# Antibody replacements against a rhodanese domain-containing protein

The target is a rhodanese domain-containing protein: MLKTLLSGLGLNRSANAMSDQIKTVDAATVMGWLKDGSAVIVDVREPHEHRAGHIPGATLVPLSRFDPACVPDATGKHLVFHCQSGRRCGPASAKMVAGGYTGDIHRLSGGMAAWMAASGPVER

The starting antibody Fv, numbered sequentially along each chain, is: VH: QITLKESGPTLVKPTQTLTLTCTFSGFSHADGFVKISWIRQPPGKALEWLALIVGLNIRTNNPSLKSRLTVTKDTSKNQVVLTMTNMDPVDTATYYCARLAGPPSLGYWGQGTLVTVSS VL: DIQMTQSPSSLSTSVGDRVTITCRASQGIDNHFAWYQQKPGKAPKLLIYEVSKRQSGVASRFSGSGSGTDFTFTISSLQPEDVATYFCQQHDYGKYTFGQGTKLEIK

The predicted pose of the binder on its target:
Amino acid sequence: MLKTLLSGLGLNRSANAMSDQIKTVDAATVMGWLKDGSAVIVDVREPHEHRAGHIPGATLVPLSRFDPACVPDATGKHLVFHCQSGRRCGPASAKMVAGGYTGDIHRLSGGMAAWMAASGPVER
Amino acid sequence: QITLKESGPTLVKPTQTLTLTCTFSGFSHADGFVKISWIRQPPGKALEWLALIVGLNIRTNNPSLKSRLTVTKDTSKNQVVLTMTNMDPVDTATYYCARLAGPPSLGYWGQGTLVTVSS
Amino acid sequence: DIQMTQSPSSLSTSVGDRVTITCRASQGIDNHFAWYQQKPGKAPKLLIYEVSKRQSGVASRFSGSGSGTDFTFTISSLQPEDVATYFCQQHDYGKYTFGQGTKLEIK
């Protein structure tokens, strides 16, 4: 429905570009990026969730009041969004693209739950 | 390597419009999601945030000044322009442009330009 | 709008002393909080971001802590080159609020 409506209004390019920018990545890949210093991690959960545990070095930018201006510069690095189950990253990613972000946005598959299941390090 | 420089008039009269240009090097608009802020500091006083421009489309002005401020990009010239209308002697300050760094803080600052508003 | 109140407004102490500067926010804020150093005639320099993280190239004697409304900046052993004015700052969703500054001198 949305893609069909956007195509009819001449917006198909923007919708397709947004889809192409948003990638899914697993915990193992993100752990490798953390080890070599090439990840910029954004936690889109709420402050209490962040305080309970987050991926090391993650910047908190809650979806409930998401502001792309608060997302760190990821030039030359991998921008990774995480939430509890992976579902909240979509709306945050869309706001980045709508604001003119042109890089890839990597959604952590399965969010913080999958991270912990893969024994990913946690920072408080 | 990353540098920013403010340019524009150093003296304006009350009611005039101030236009300042921030020219930056060591990065470009094509180098990701560039975030540029304007900040001012009256002599001997605290810093006051004026405006933020993010990427191509996002602009946020300090609400106390929002009707007076316009921020634009010149995408052909690695420049961000601040326009501030109806200048008053209380607007006398050093004006800075700054870029947000890898952390979401003002990590790269221009040297500043003092703008004096007097009749 | 969030107001940031620094204490003290000025401080004079000796080389080697521990320096503590505080900022209080008018309401609870997230961890988007920074400390800057500004020497006369110069632009501010970022020292601490995200409450407690040192910016690259910043000496280990500088540290930050705090949460909610109360934040602290510490110089563990004052050096002569640390004479400056220090500002706290929060940035919440594109809005930046600075403290009024603390002028640090050596007696």

Every structure and binding outcome described here comes from computation rather than experiment.

## Aspartate at H:56

The first mutant has aspartate in place of H:Leu56, which grazes Gly99 (H: and L: mark the heavy and light chains; target residues have no prefix). Relative to the incumbent, the best design so far, the replacement is likely neutral for binding. Aspartate only brushes Gly99 and Gly100, suggesting that this side chain contributes little, and leucine stays.

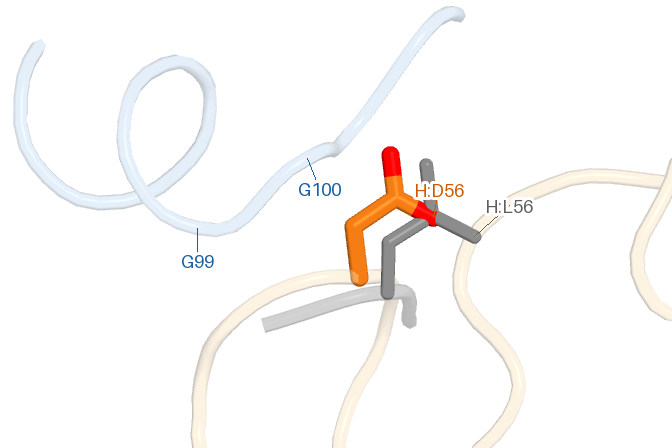
Aspartate in place of H:Leu56 near Gly99 and Gly100, with the old side chain gray, the new orange and target residues blue. Throughout, dashed lines are the polar contacts of just the one model drawn; a bond that most other predictions lack is treated as absent in the text.

## Replacements at H:33, H:56, H:99 and L:93

Tyrosine replaces H:Phe33, asparagine H:Arg99, and tryptophan both H:Leu56 and L:Tyr93. The phenylalanine rests against Pro68, Met96 and Gly99 through Tyr101, the arginine pairs with Asp73, and L:Tyr93 contacts Arg65 and Asp67. Predicted affinity declines steeply. No reliable pose emerges, and no single replacement can be blamed.

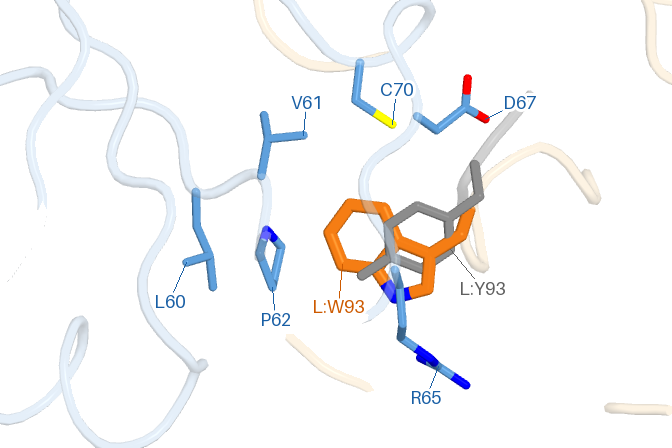
Tryptophan in place of L:Tyr93, near Arg65 and Asp67.

## Tyrosine at H:104

Tyrosine stands in place of H:Pro104, which lies against Cys70. The mutation severely compromises predicted affinity. The complex cannot be placed with confidence; tyrosine may be too large, or the loop may need proline's rigidity.

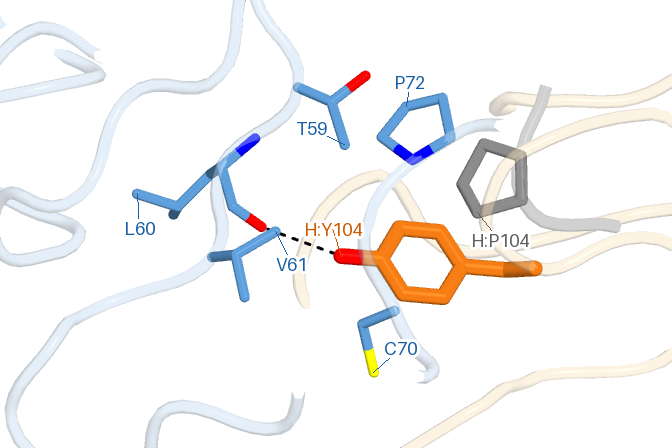
Tyrosine in place of H:Pro104, near Cys70 and Pro72.

## Glycine at H:103

Glycine goes in place of H:Pro103, which has no lasting target contact. Once this change is made, the modelled interaction is strengthened, and the mutant becomes the incumbent. Glycine skims Ala69 through Pro72, and H:Lys35 gains a hydrogen bond to the Ala69 backbone, although H:Asn57 loses its packing against Gly99. A more flexible loop may let the antibody settle closer.

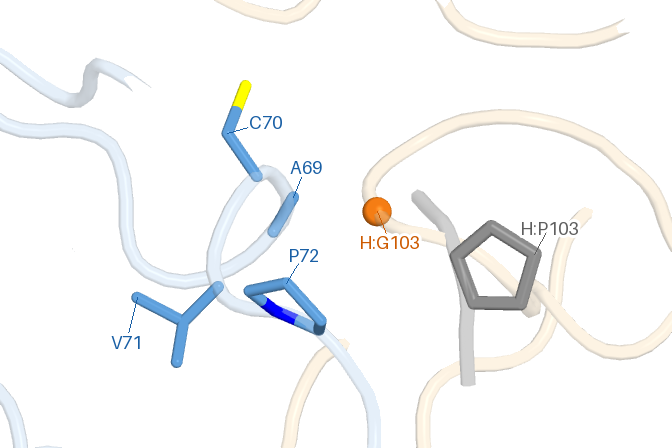
Glycine in place of H:Pro103 near Ala69 through Pro72, with the old binder laid onto the new pose.

## Arginine at L:53

This mutant carries arginine in place of L:Lys53, which lightly touches Gly57 and Thr59. The computed complex seems about as tightly bound, so lysine remains. Arginine hydrogen-bonds to the Gly57 and Ala58 backbones, perhaps gaining no more than it costs to displace water.

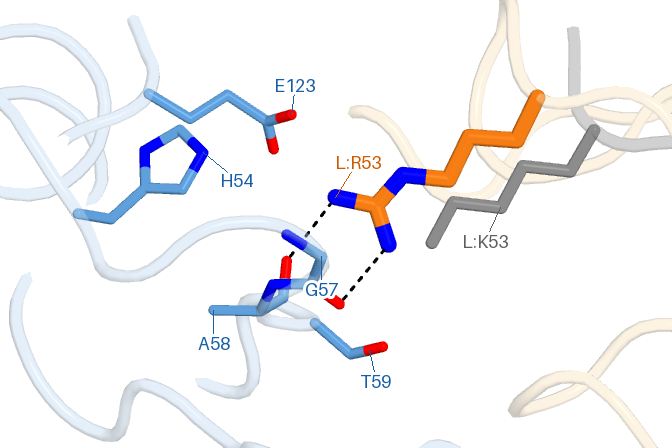
Arginine in place of L:Lys53, near Gly57 and Ala58.

## Replacements at H:31, H:35, H:56 and H:57

Asparagine replaces H:Asp31, glutamine H:Lys35, valine H:Leu56 and aspartate H:Asn57. In the incumbent, H:Asp31 grazes Thr75, while the others hydrogen-bond to target backbone: H:Lys35 at Ala69 and Val71, H:Leu56 at Gly99, and H:Asn57 at Ala98. Predicted binding goes down sharply. Disrupting those bonds is a plausible cause, but there is no dependable structure to confirm it.

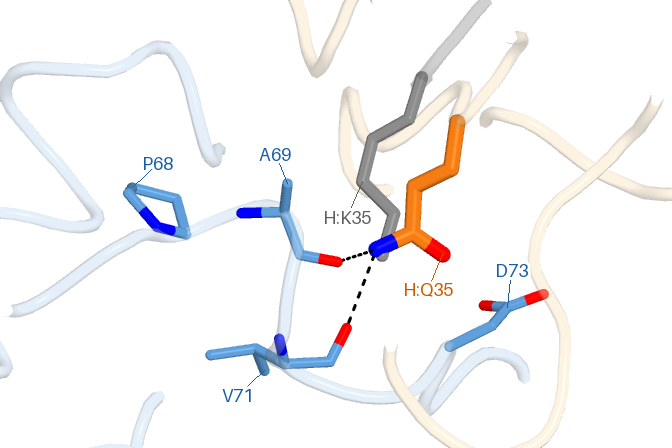
Glutamine in place of H:Lys35, near Ala69 and Val71.

## Replacements at H:100, H:103, L:92 and L:94

Threonine replaces H:Leu100, serine H:Gly103, leucine L:Asp92 and alanine L:Gly94. Both original heavy-chain residues brush Ala69, L:Asp92 forms a salt bridge with Arg65, and the L:Gly94 backbone bonds to Asp67. The combination is predicted to be highly detrimental to binding. Threonine bonds to Asp73 and alanine meets Ala69 and Cys70, but the pose shifts, and the salt bridge and several heavy-chain contacts disappear. Side chains at the former glycines may crowd the interface.

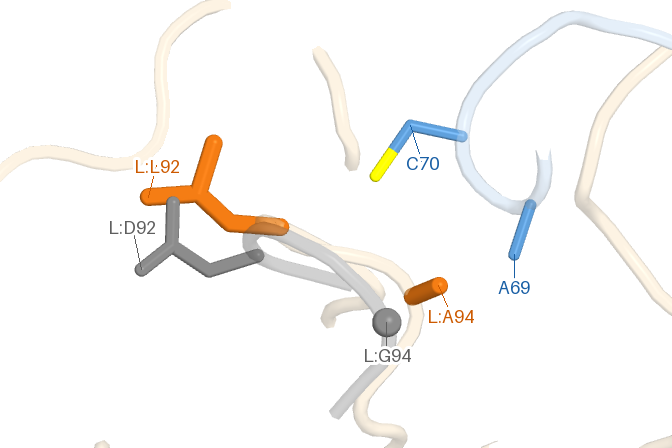
Alanine in place of L:Gly94 and leucine in place of L:Asp92, with Ala69 and Cys70 drawn and the old binder laid onto the new pose.

## Replacements at H:35, H:99, H:103 and L:53

Isoleucine replaces H:Lys35, tyrosine H:Arg99, methionine H:Gly103 and leucine L:Lys53. The first two originally hold the Ala69 and Val71 backbones and Asp73, respectively; the others touch only lightly. Computed affinity falls far below the incumbent's. No credible pose is found, though removing two positive charges near Asp73 could contribute.

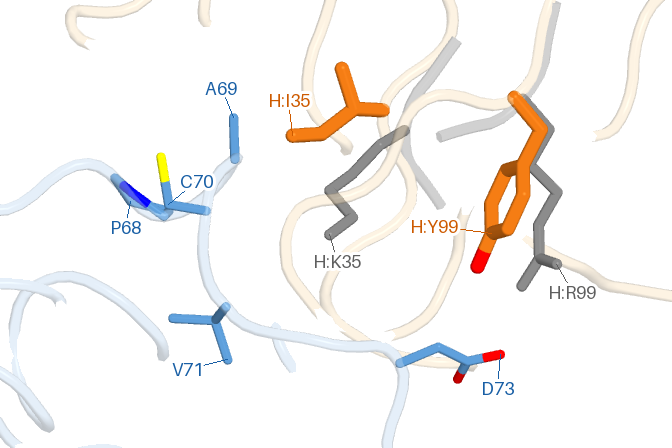
Isoleucine in place of H:Lys35 and tyrosine in place of H:Arg99 near Ala69, Val71 and Asp73, laid onto the earlier design's pose.

## Phenylalanine at L:91

Phenylalanine appears in place of L:His91, which just reaches Asp67 and Cys70. The mutation spares predicted affinity and is not adopted. The ring packs against Asp67, Ala69 and Cys70, so the added contact does not explain the result.

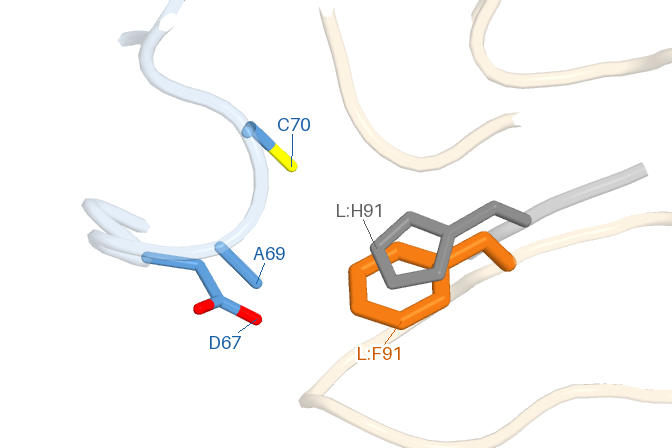
Phenylalanine in place of L:His91, near Asp67, Ala69 and Cys70.

## Glutamate at L:92

Glutamate in place of L:Asp92 lengthens the partner of Arg65. The modelled interaction is preserved at about the same strength, and aspartate stays. The salt bridge is lost, but new hydrogen bonds from L:Glu50 to Thr59 and L:His91 to Asp67 may compensate.

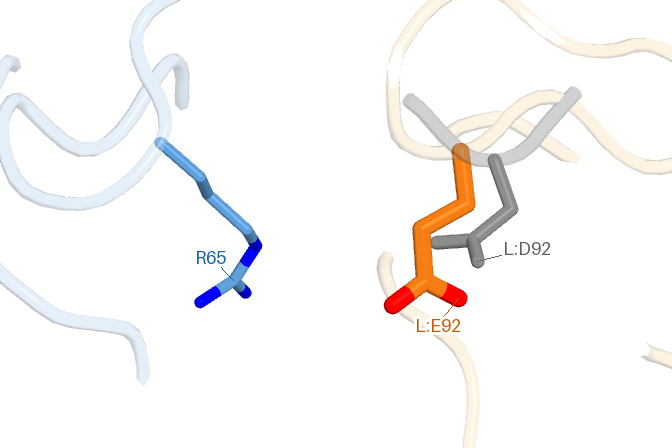
Glutamate in place of L:Asp92, with Arg65.

## Phenylalanine at L:32

Phenylalanine sits in place of L:His32, which now leans on Cys70. The predicted complex seems more tightly bound, and the replacement is carried forward. The new ring spans Thr59 and Cys70, while L:Glu50 gains a hydrogen bond to Thr59. A less polar ring probably suits the threonine methyl group and cysteine sulfur.

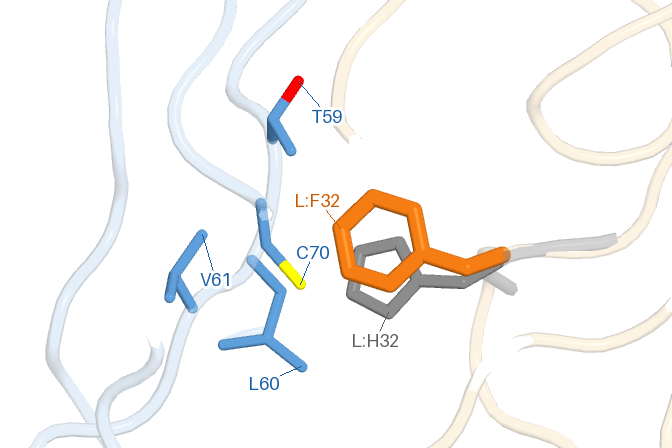
Phenylalanine in place of L:His32, near Thr59 and Cys70.

## Phenylalanine at H:35

This mutant has phenylalanine in place of H:Lys35, the hydrogen-bond donor to Ala69 and Val71. Expected binding drops a long way. The ring contacts Pro68 and Ala69, while H:Val54 loses Ala69 and H:Ile58 loses Pro68. Nonpolar bulk apparently cannot substitute for an amine that satisfies backbone carbonyls.

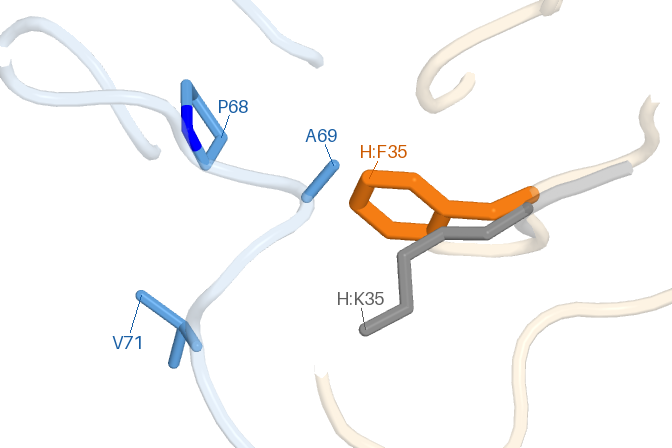
Phenylalanine in place of H:Lys35, near Pro68, Ala69 and Val71.

## Replacements at H:56, L:33, L:51 and L:53

Aspartate replaces H:Leu56, leucine L:Phe33, isoleucine L:Val51 and arginine L:Lys53. H:Leu56 shares a backbone hydrogen bond with Gly99 and rests on Gly100, L:Lys53 grazes Gly57 and Thr59, and the other two lack stable target contacts. The set is predicted to benefit binding and joins the incumbent.

Aspartate keeps leucine's contacts, and arginine again bonds to Gly57 and Ala58. Each was neutral alone in an earlier background, so the gain may reflect their combination or indirect effects of L:Leu33 and L:Ile51.

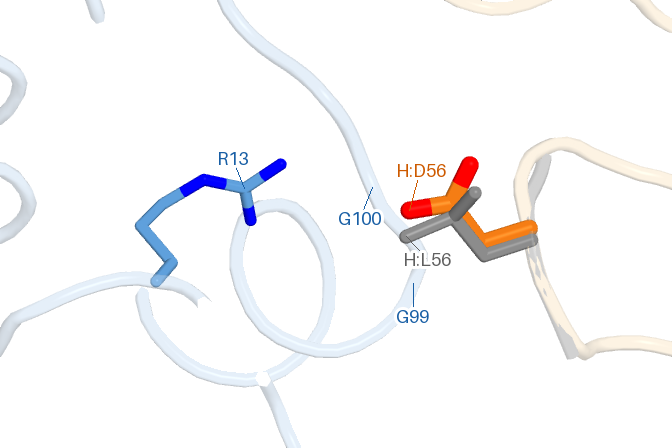
Aspartate in place of H:Leu56, with Arg13, Gly99 and Gly100.

## Replacements at H:33, H:54, H:57 and H:58

Methionine replaces both H:Phe33 and H:Val54, phenylalanine H:Asn57, and valine H:Ile58. Together the original residues cover Pro68, Ala69, Met96 and Ala98 through Tyr101. Predicted affinity holds steady, and the incumbent stands. The methionines retain most of the packing and phenylalanine meets Gly99, but valine loses contact. New hydrogen bonds to Thr102 and Pro68 may offset those lost at Ala69, Ala98 and Gly99.

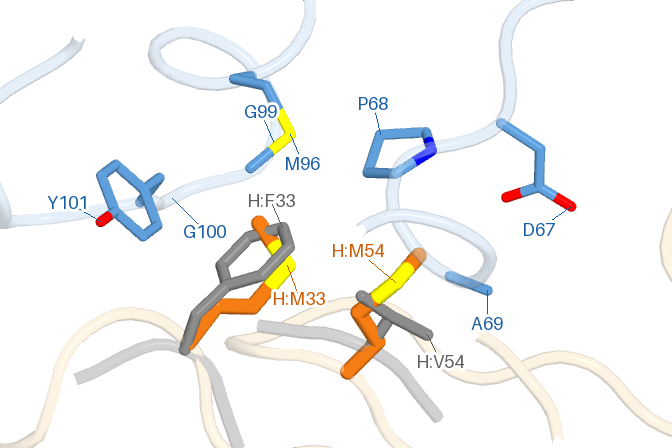
Methionine in place of H:Phe33 and H:Val54, near Pro68, Ala69 and Tyr101.

## Tryptophan at H:33

Tryptophan in place of H:Phe33 enlarges the ring facing Pro68, Met96 and Gly99 through Tyr101. The mutation compromises computed affinity. Tryptophan touches the same residues, while H:Asp56 loses Gly100 and H:Asn57 gains Gly99. These contacts offer no clear explanation, though the larger ring may fit less comfortably.

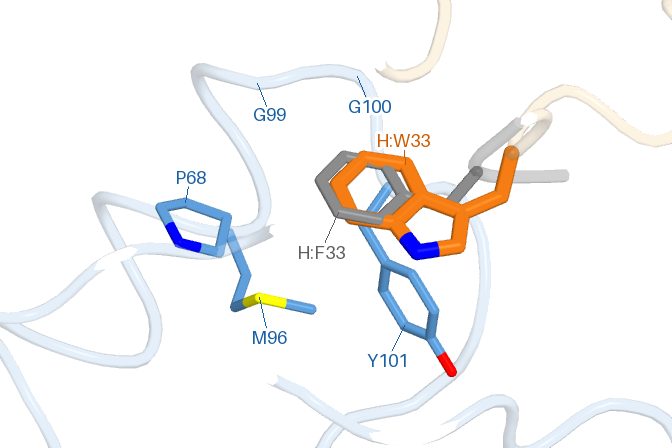
Tryptophan in place of H:Phe33, near Pro68, Met96 and Tyr101.

## Asparagine at L:93

Asparagine goes in place of L:Tyr93, which lies along Arg65. The interaction keeps roughly its predicted strength, and tyrosine is retained. Asparagine merely brushes Asp67, implying that the ring's packing adds little.

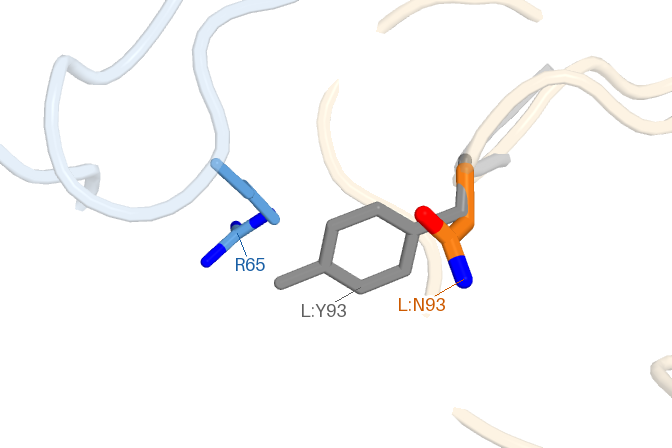
Asparagine in place of L:Tyr93, with Arg65.

## Replacements at H:35, H:54, H:56 and L:50

Phenylalanine replaces H:Lys35, arginine H:Val54, serine H:Asp56 and methionine L:Glu50. The valine rests on Ala69, while the lysine bonds to Ala69 and Val71, the aspartate's backbone to Gly99, and the glutamate to Thr59. This mutant is expected to be strongly detrimental to binding. Arginine forms a salt bridge with Asp67, but all those hydrogen bonds vanish. Phenylalanine at H:35, very damaging alone, may be sufficient explanation.

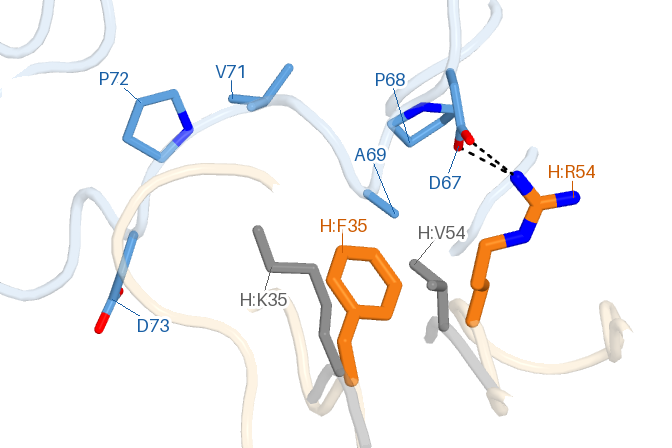
Phenylalanine in place of H:Lys35 and arginine in place of H:Val54, near Asp67, Ala69 and Val71.

## The final design and the target's preferences

The best design overall is: VH: QITLKESGPTLVKPTQTLTLTCTFSGFSHADGFVKISWIRQPPGKALEWLALIVGDNIRTNNPSLKSRLTVTKDTSKNQVVLTMTNMDPVDTATYYCARLAGGPSLGYWGQGTLVTVSS VL: DIQMTQSPSSLSTSVGDRVTITCRASQGIDNFLAWYQQKPGKAPKLLIYEISRRQSGVASRFSGSGSGTDFTFTISSLQPEDVATYFCQQHDYGKYTFGQGTKLEIK

It carries H:Asp56, H:Gly103, L:Phe32, L:Leu33, L:Ile51 and L:Arg53. Its interface is confidently modelled, and its predicted binding is far better than the starting antibody's.

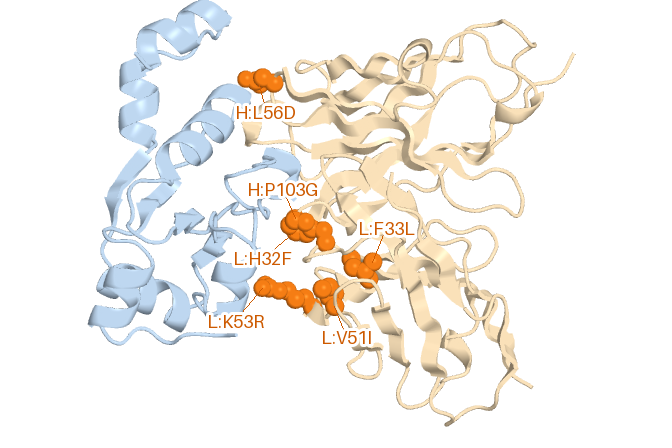
The final complex, with the target pale blue, the binder pale orange and side chains that differ from the start as orange spheres.

The predictions favor a binder that meets the backbone of Ala69 and Val71 with lysine at H:35 and packs closely around it. They prefer phenylalanine to tryptophan at H:33, against Pro68 and Met96, although methionine is tolerated in combination. Around Cys70, they favor flexible glycine at H:103, compact proline at H:104 and nonpolar phenylalanine at L:32.

Polar contacts complete the modelled interface: H:Arg99 with Asp73, L:Asp30 with Arg51 and Arg65, and L:Glu50 with Thr59, though none is tested alone. H:56, L:53, L:91, L:92 and L:93 each tolerate the single replacement tried. The clearest changes to avoid are an aromatic ring at H:35 or H:104 and combinations that remove several polar contacts at once.